Student: A leucine in a target loop meets several binder side chains at once. What surrounds it? The target is a nucleoside diphosphate kinase-like domain-containing protein from Spirurina.

Target sequence: MLSLTFAMIKPEAVAVPYITKVIWDEILANNLEIVGAKRICMNREVAEKLYSVHERKFFYDRLIQHIISGPVIVMKLGCITGNAIERWRALMGPSKMLRTLQLQNSSSLRARFALSDTRNLVHGADSQQTANYELSLFAPYPKIHLQNMLPKMNRCVALSGQKRT

Starting minibinder: SKKKKKEKAVQEIIKLLRKPDITLEDKLKILQLIKKNGGFEESHYDRIFDEVKDPELQLLIVFIRTNSKDAKKAKDEIIEKN

Folding the sequences together gives this model.
């Protein structure tokens, strides 16, 4: 049975094609299958559902404003040979102690490219229950290639009701 | 104090980022302030990145912060495109 998890590439990474490409390539290189993906601009209501666990945190509003500020890539990841949640989270790396991990030359995605604790590049579910919930928030997940994920439209405002090139 | 110097640097960076017509010289000043004041706290970076609108500037800040081989490659690709 294919192990499944929810993954997301955050706006600061989607905005930079090189970083998006590295993340995509690293997923595939780490025995994860991209079952489906799409590039979207998340509305505030969905963002609040995604981050409801942080609702009482002092950084909550900043977190919400950030993830709706530009396109994200939401993904359904699969793993035939192991646990997709554990494998994706290991590839992402810790979200805390970023500076320490960078000085230790950690090879995780966050150590290589994360900007800060709140602009930490990627998201992954922390349990199968959470993964199932988060996957449901963004269904469906079409099969799609990396070149369709690279930015043609870098701003959600441009997507929300108007076409821009 | 070191704490006050860092806060002054962050405020200067934010002031430059908020300019309606940020220039190349402004961007270079931002990068110099970040490099000079190594050891900004995570909360300082959060405040700075809330104001960054230019993806290329964002990546250049990542270079200074991470000093990683991959961040250097990303910089080279941006320069190649331009």
């Amino acid at each position: 049975m294919l192990s499944l998890t929810f993954a997301m590439i955050k706006p600061e990474a989607v905005a930079v094609p090189y970083i998006t490409k590295v993340i995509w390539d690293e997923i595939l290189a780490n025995n994860l299958e991209i079952v489906g993906a799409k590039r979207i601009c998340m509305n505030r209501e969905v963002a609040e559902k995604l981050y409801s666990v942080h609702e009482r945190k002092f950084f909550y509003d900043r977190l919400i404003q950030h993830i709706i500020s530009g396109p994200v890539i939401v993904m359904k990841l699969g793993c035939i040979t192991g646990n997709a949640i554990e494998r994706w989270r290991a590839l992402m790396g810790p979200s805390k102690m970023l500076r320490t991990l960078q000085l230790q030359n950690s090879s995780s995605l966050r150590a290589r490219f994360a900007l800060s604790d709140t602009r930490n590049l990627v998201h992954g579910a922390d349990s199968q229950q959470t993964a199932n919930y988060e996957l449901s928030l963004f269904a469906p997940y079409p099969k799609i290639h990396l070149q369709n994920m690279l930015p043609k439209m870098n701003r959600c405002v441009a997507l929300s009701g108007q076409k821009r090139t | 104090s070191k704490k006050k110097k860092k806060e002054k640097a962050v405020q200067e960076i934010i002031k430059l980022l908020r300019k309606p017509d940020i220039t190349l010289e402004d961007k270079l000043k931002i990068l110099q302030l970040i490099k000079k004041n190594g050891g900004f706290e995570e909360s300082h970076y959060d405040r700075i990145f809330d104001e960054v609108k230019d993806p290329e500037l964002q990546l250049l800040i990542v270079f200074i912060r991470t000093n990683s081989k991959d961040a250097k490659k990303a910089k080279d690709e941006i320069i190649e495109k331009n």

Tutor: That is target L115, followed by polar S116, D117, T118 and R119. Nearby lie hydrophobic V16, Y18, I19 and F113. Binder helices 3, 4 and 5 cover this site. Every structure and binding effect here is a computational prediction, not a measurement.

Student: Binder D54, in a loop, has no steady target contact. Does D54L bind more poorly than the start, as my colleague thinks?

Tutor: No, it is predicted to bind much more strongly, and we keep it. L54 makes no steady contact either, but binder F49 trades target R119 for E12 and V16. The benefit may be indirect, through how the helices sit.

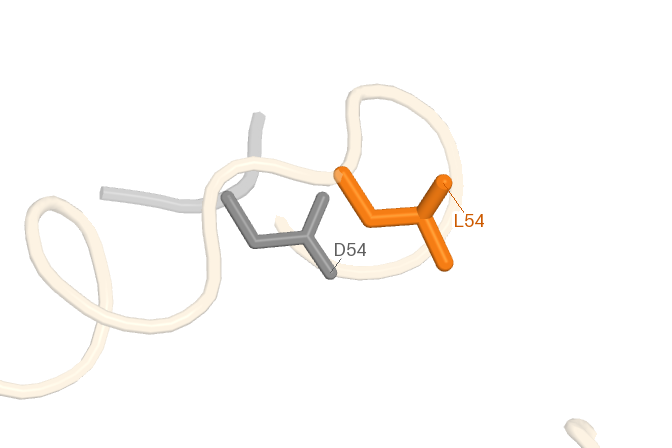
Binder substitution D54L, with no target residue near enough to draw; close-ups show old side chains gray, new ones orange and target residues blue. These views use one predicted model apiece and draw its polar contacts as dashes; the discussion ignores those that don't recur across predictions.

Student: Binder F49, on helix 3, now packs against target E12, V16 and L115. Would F49L improve our hit?

Tutor: No, a large predicted setback. No reliable pose emerges. Leucine probably cannot fill the space spanned by the aromatic ring.

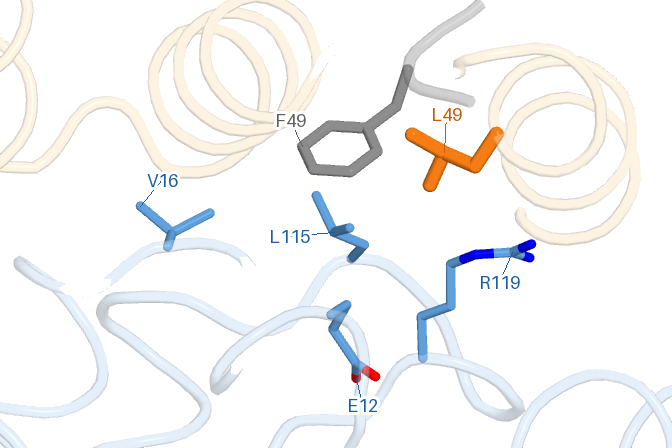
Binder F49L with target E12, V16, L115 and R119.

Student: Binder E42 touches target S116 near the like-charged D117, while binder R65 lies against L115 and hydrogen-bonds to its backbone. Is E42S/R65K stronger or weaker?

Tutor: Much weaker, by prediction. S42 hydrogen-bonds to D117, but K65 has no steady contact and the pose shifts. Losing the hold on L115 may matter, though either substitution could be responsible.

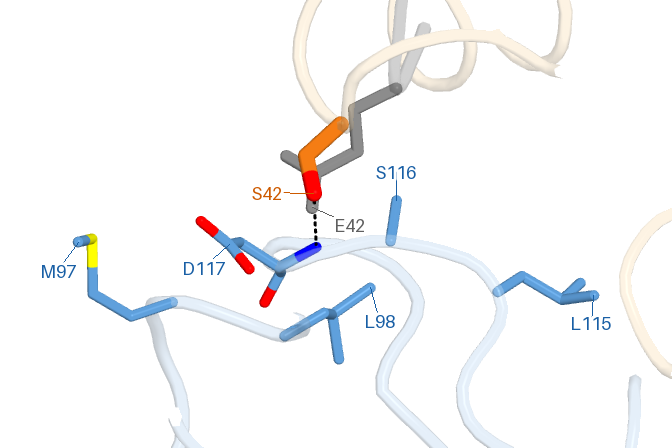
Binder E42S with target M97, L98, L115, S116 and D117.

Student: Binder D46 hydrogen-bonds to target S116 and T118 and forms a salt bridge with R119. Does binding get worse or better with E42S/D46P?

Tutor: Much worse, most likely, with no dependable modelled pose. Proline cannot make those bonds and may disrupt helix 3, but its effect is inseparable from that of E42S.

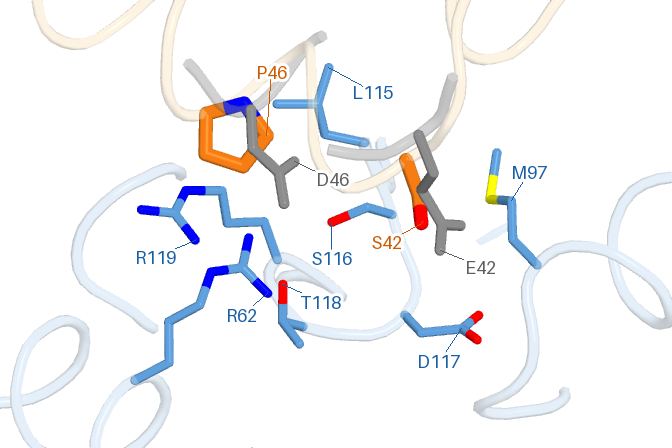
Binder E42S/D46P laid onto the earlier pose, with target R62, M97, L115, S116, D117, T118 and R119.

Student: Binder Y45 grazes target L115, and binder L59, on helix 4, packs against V16, Y18 and I19. Is Y45F/L59E better, worse or the same as the best design so far?

Tutor: Far worse in the prediction, and its placement is uncertain. A charge against that hydrophobic patch is a plausible cause, although Y45F may contribute.

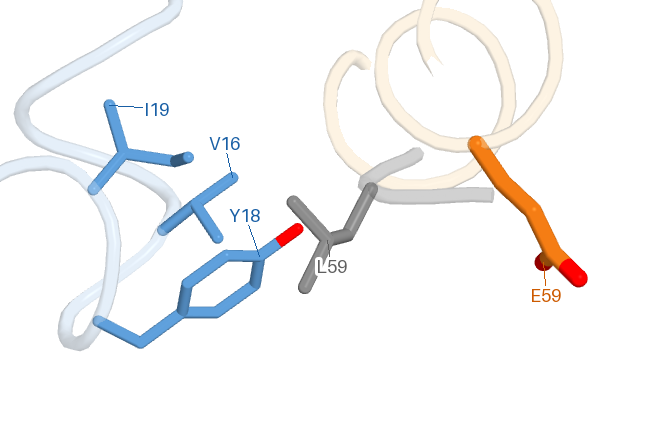
Binder L59E with target V16, Y18 and I19.

Student: Binder Q58 only brushes target A15 and V16. Is binding preserved with Q58F?

Tutor: No, predicted binding is reduced. F58 reaches target E12, I19, L115 and L121, but binder F49 loses V16, L59 loses Y18 and R65 stops packing on L115. The ring seems to gain contacts at its neighbours' expense.

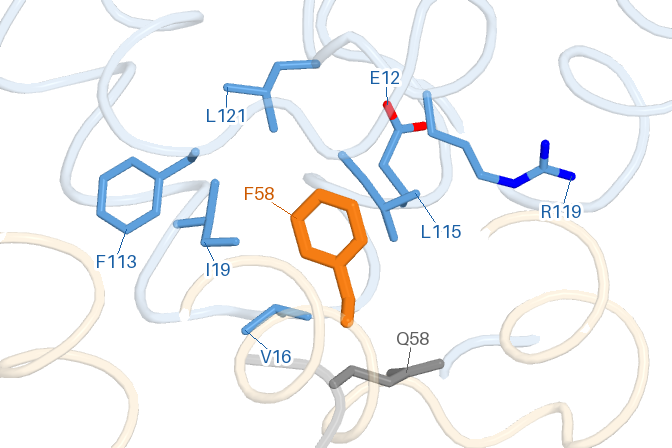
Binder Q58F with target E12, V16, I19, F113, L115, R119 and L121.

Student: Binder D70, on helix 5, pairs with target R112 and touches F113. Is my colleague right that D70E binds more poorly?

Tutor: No, predicted binding is comparable, so D70 stays. E70 keeps both contacts and adds a hydrogen bond to target Y18. Either acid apparently suits this spot.

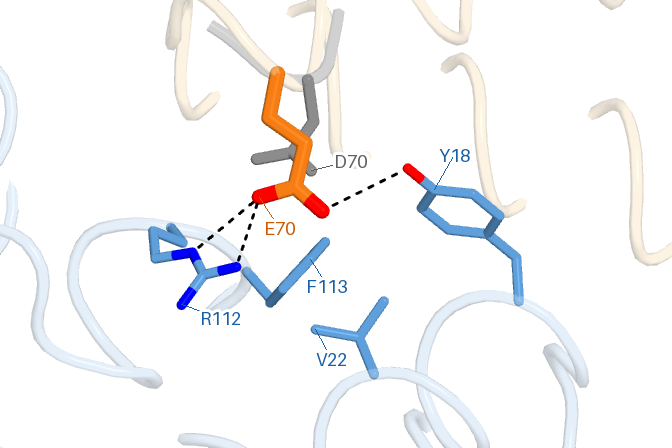
Binder D70E with target Y18, V22, R112 and F113.

Student: Binder D46 bonds to target S116, T118 and R119, whereas binder K81 has no steady contact. Would swapping to D46E/K81A help?

Tutor: Yes, a large predicted improvement, making it the best design so far. E46 hydrogen-bonds to S116 and packs against S116 and R119, without the T118 bond or salt bridge. A81 makes no steady contact, and binder D70 releases R112 and F113. The contacts don't explain the gain, and neither substitution alone can be credited.

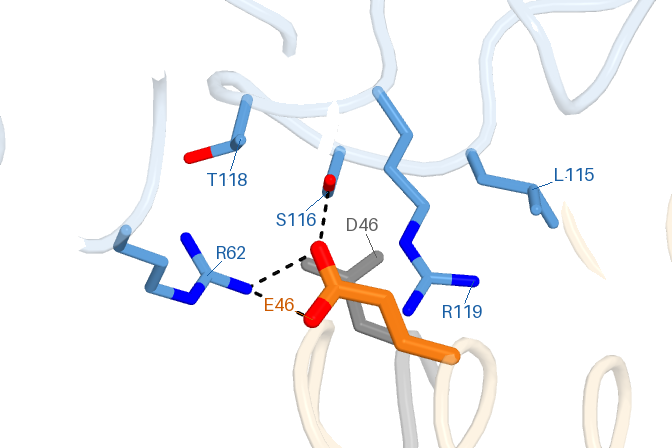
Binder D46E with target R62, L115, S116, T118 and R119.

Student: On that new background, binder Q58 still just skims target A15 and V16. Would you call Q58A stronger or weaker?

Tutor: Much weaker, as modelled. A58 makes only glancing contacts, the pose shifts, and binder F49 leaves target E12 and V16. Since both larger and smaller replacements fare worse, glutamine may help seat its neighbours.

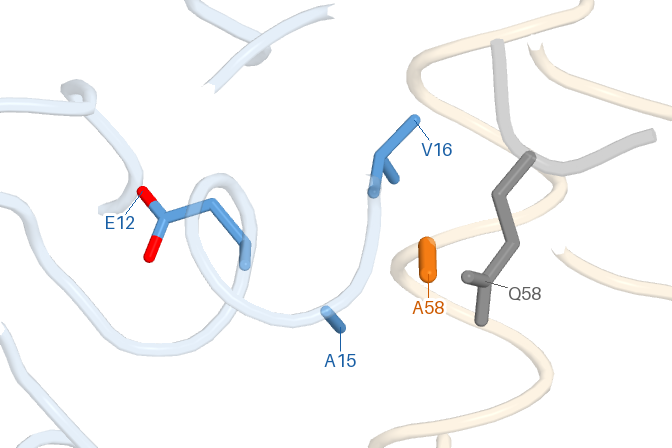
Binder Q58A with target E12, A15 and V16.

Student: Binder P55, early in helix 4, lightly touches target A15, V16 and P17. Does P55Q make binding worse or better?

Tutor: Much worse, the prediction suggests. The binder adopts a different pose, where Q55 has no steady contact. Proline's rigidity may help set the start of this helix.

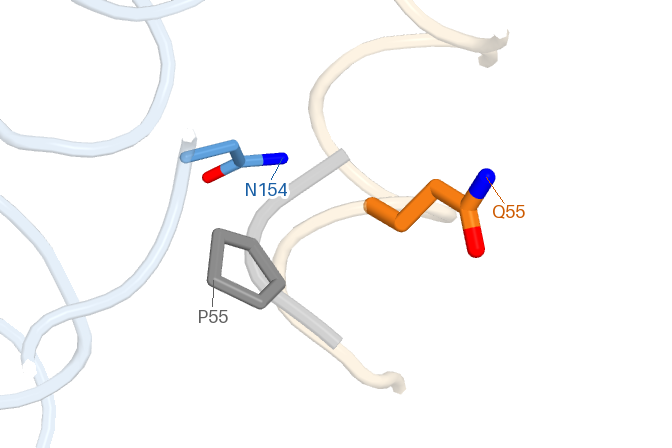
Binder P55Q, with the old binder laid onto the new pose and target N154 drawn.

Student: Binder E42 now touches target S116 and hydrogen-bonds to the D117 backbone. Binder T66 packs against R112 and F113, bonding to the R112 backbone. Is E42Q/T66L better, worse or the same?

Tutor: Predicted to be far worse. Q42 hydrogen-bonds to D117, L66 keeps only F113, and the pose shifts. Losing threonine's hydroxyl may outweigh any relief of charge repulsion, but the two effects aren't separated.

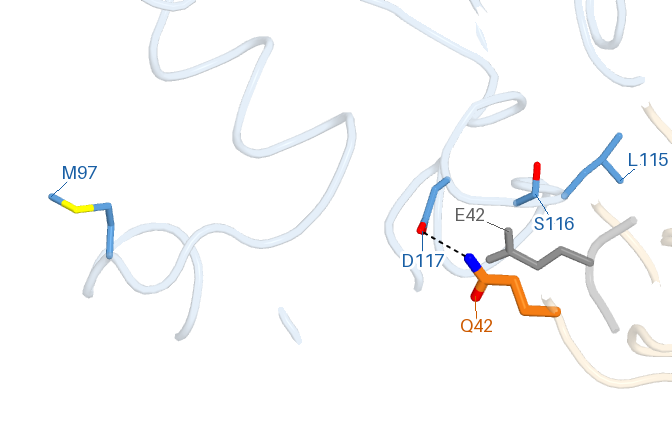
Binder E42Q with target M97, L115, S116 and D117.

Student: Binder I78 has no steady contact, and Q58 brushes target A15 and V16. Does Q58A/I78M preserve binding?

Tutor: No, computed binding falls sharply. M78 merely grazes target A15 and P17, and the shifted pose again takes binder F49 off E12 and V16. Q58A alone does that too, so methionine apparently offers no rescue.

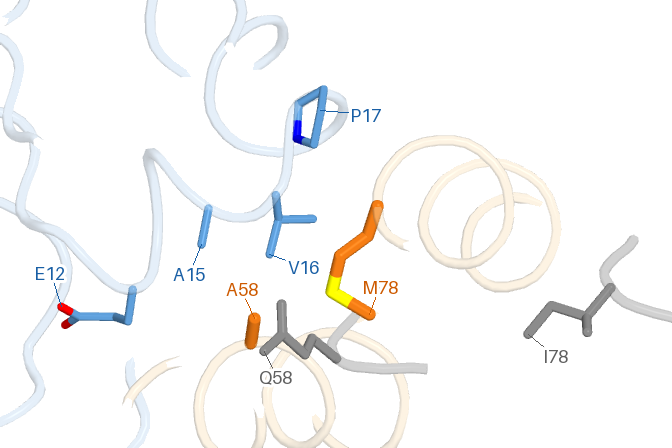
Binder Q58A/I78M with target E12, A15, V16 and P17.

Student: Binder R65 packs on target L115 and bonds to its backbone. My colleague expects R65Q to bind more poorly than the best design so far. Is that so?

Tutor: Yes, the prediction agrees. Q65 keeps both interactions, so the contacts don't explain the decline. Arginine's length or charge may matter.

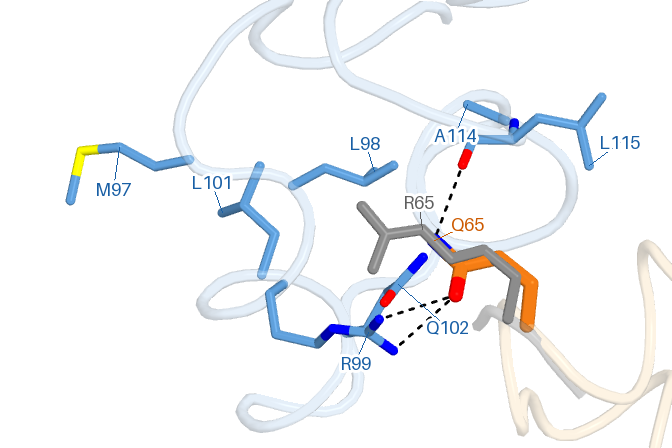
Binder R65Q with target M97, L98, R99, L101, Q102, A114 and L115.

Student: Binder L59 still rests against target V16, Y18 and I19. Would L59V be an improvement?

Tutor: No, a major predicted setback, without a trustworthy pose. Valine is hydrophobic, but its shorter, beta-branched shape may fit this patch poorly.

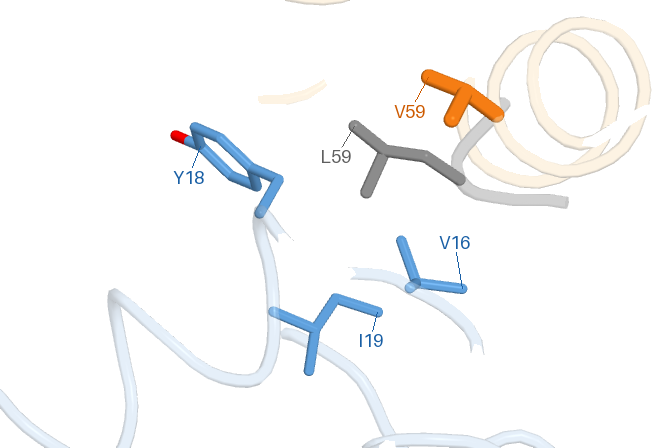
Binder L59V laid onto the earlier pose, with target V16, Y18 and I19.

Student: And would L59I, facing those same three residues, be stronger or weaker?

Tutor: Much weaker, computationally. I59 touches all three and adds target F113, so lost contact isn't the explanation. Like valine, isoleucine branches near the backbone, which may suit this helical position poorly.

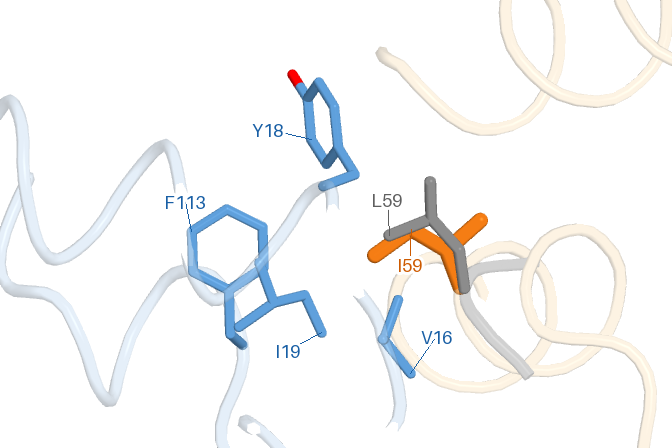
Binder L59I with target V16, Y18, I19 and F113.

Student: Which design is best overall?

Tutor: D46E/D54L/K81A, predicted to bind far better than the start, with a confidently modelled interface.

Final sequence: SKKKKKEKAVQEIIKLLRKPDITLEDKLKILQLIKKNGGFEESHYERIFDEVKLPELQLLIVFIRTNSKDAKKAKDEIIEAN

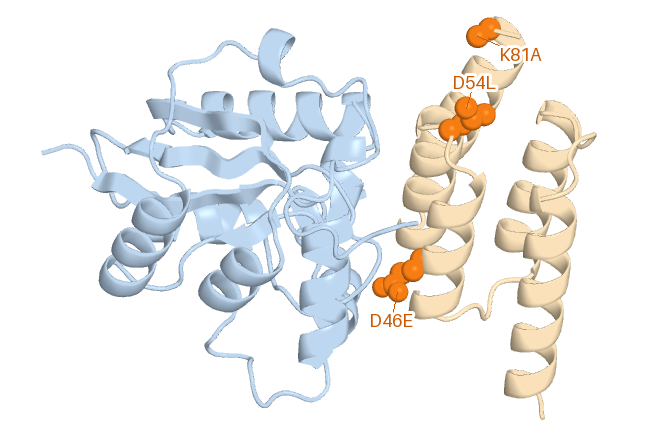
The final complex, with target pale blue, binder pale orange and side chains differing from the start as orange spheres.

Student: What does this target want from a binder?

Tutor: The predictions favor a closely fitted hydrophobic centre: aromatic F49 against target E12, V16 and L115, and leucine at binder 59 against V16, Y18 and I19. Binder V62 and F63 extend that surface to target F113, though neither is varied here.

Around it, they favor binder R65 at the target L115 backbone. The best design also has E42 and E46 along the S116 loop, D50 paired with R119, and T66 bonded to the R112 backbone, though their individual contributions are unresolved. Away from the contacts, leucine is favored at binder 54.

They argue against shrinking F49, beta-branching at 59, replacing P55 with glutamine, and making Q58 tiny or aromatic. Extra contacts alone are a poor guide, especially when they come with F49 leaving target V16.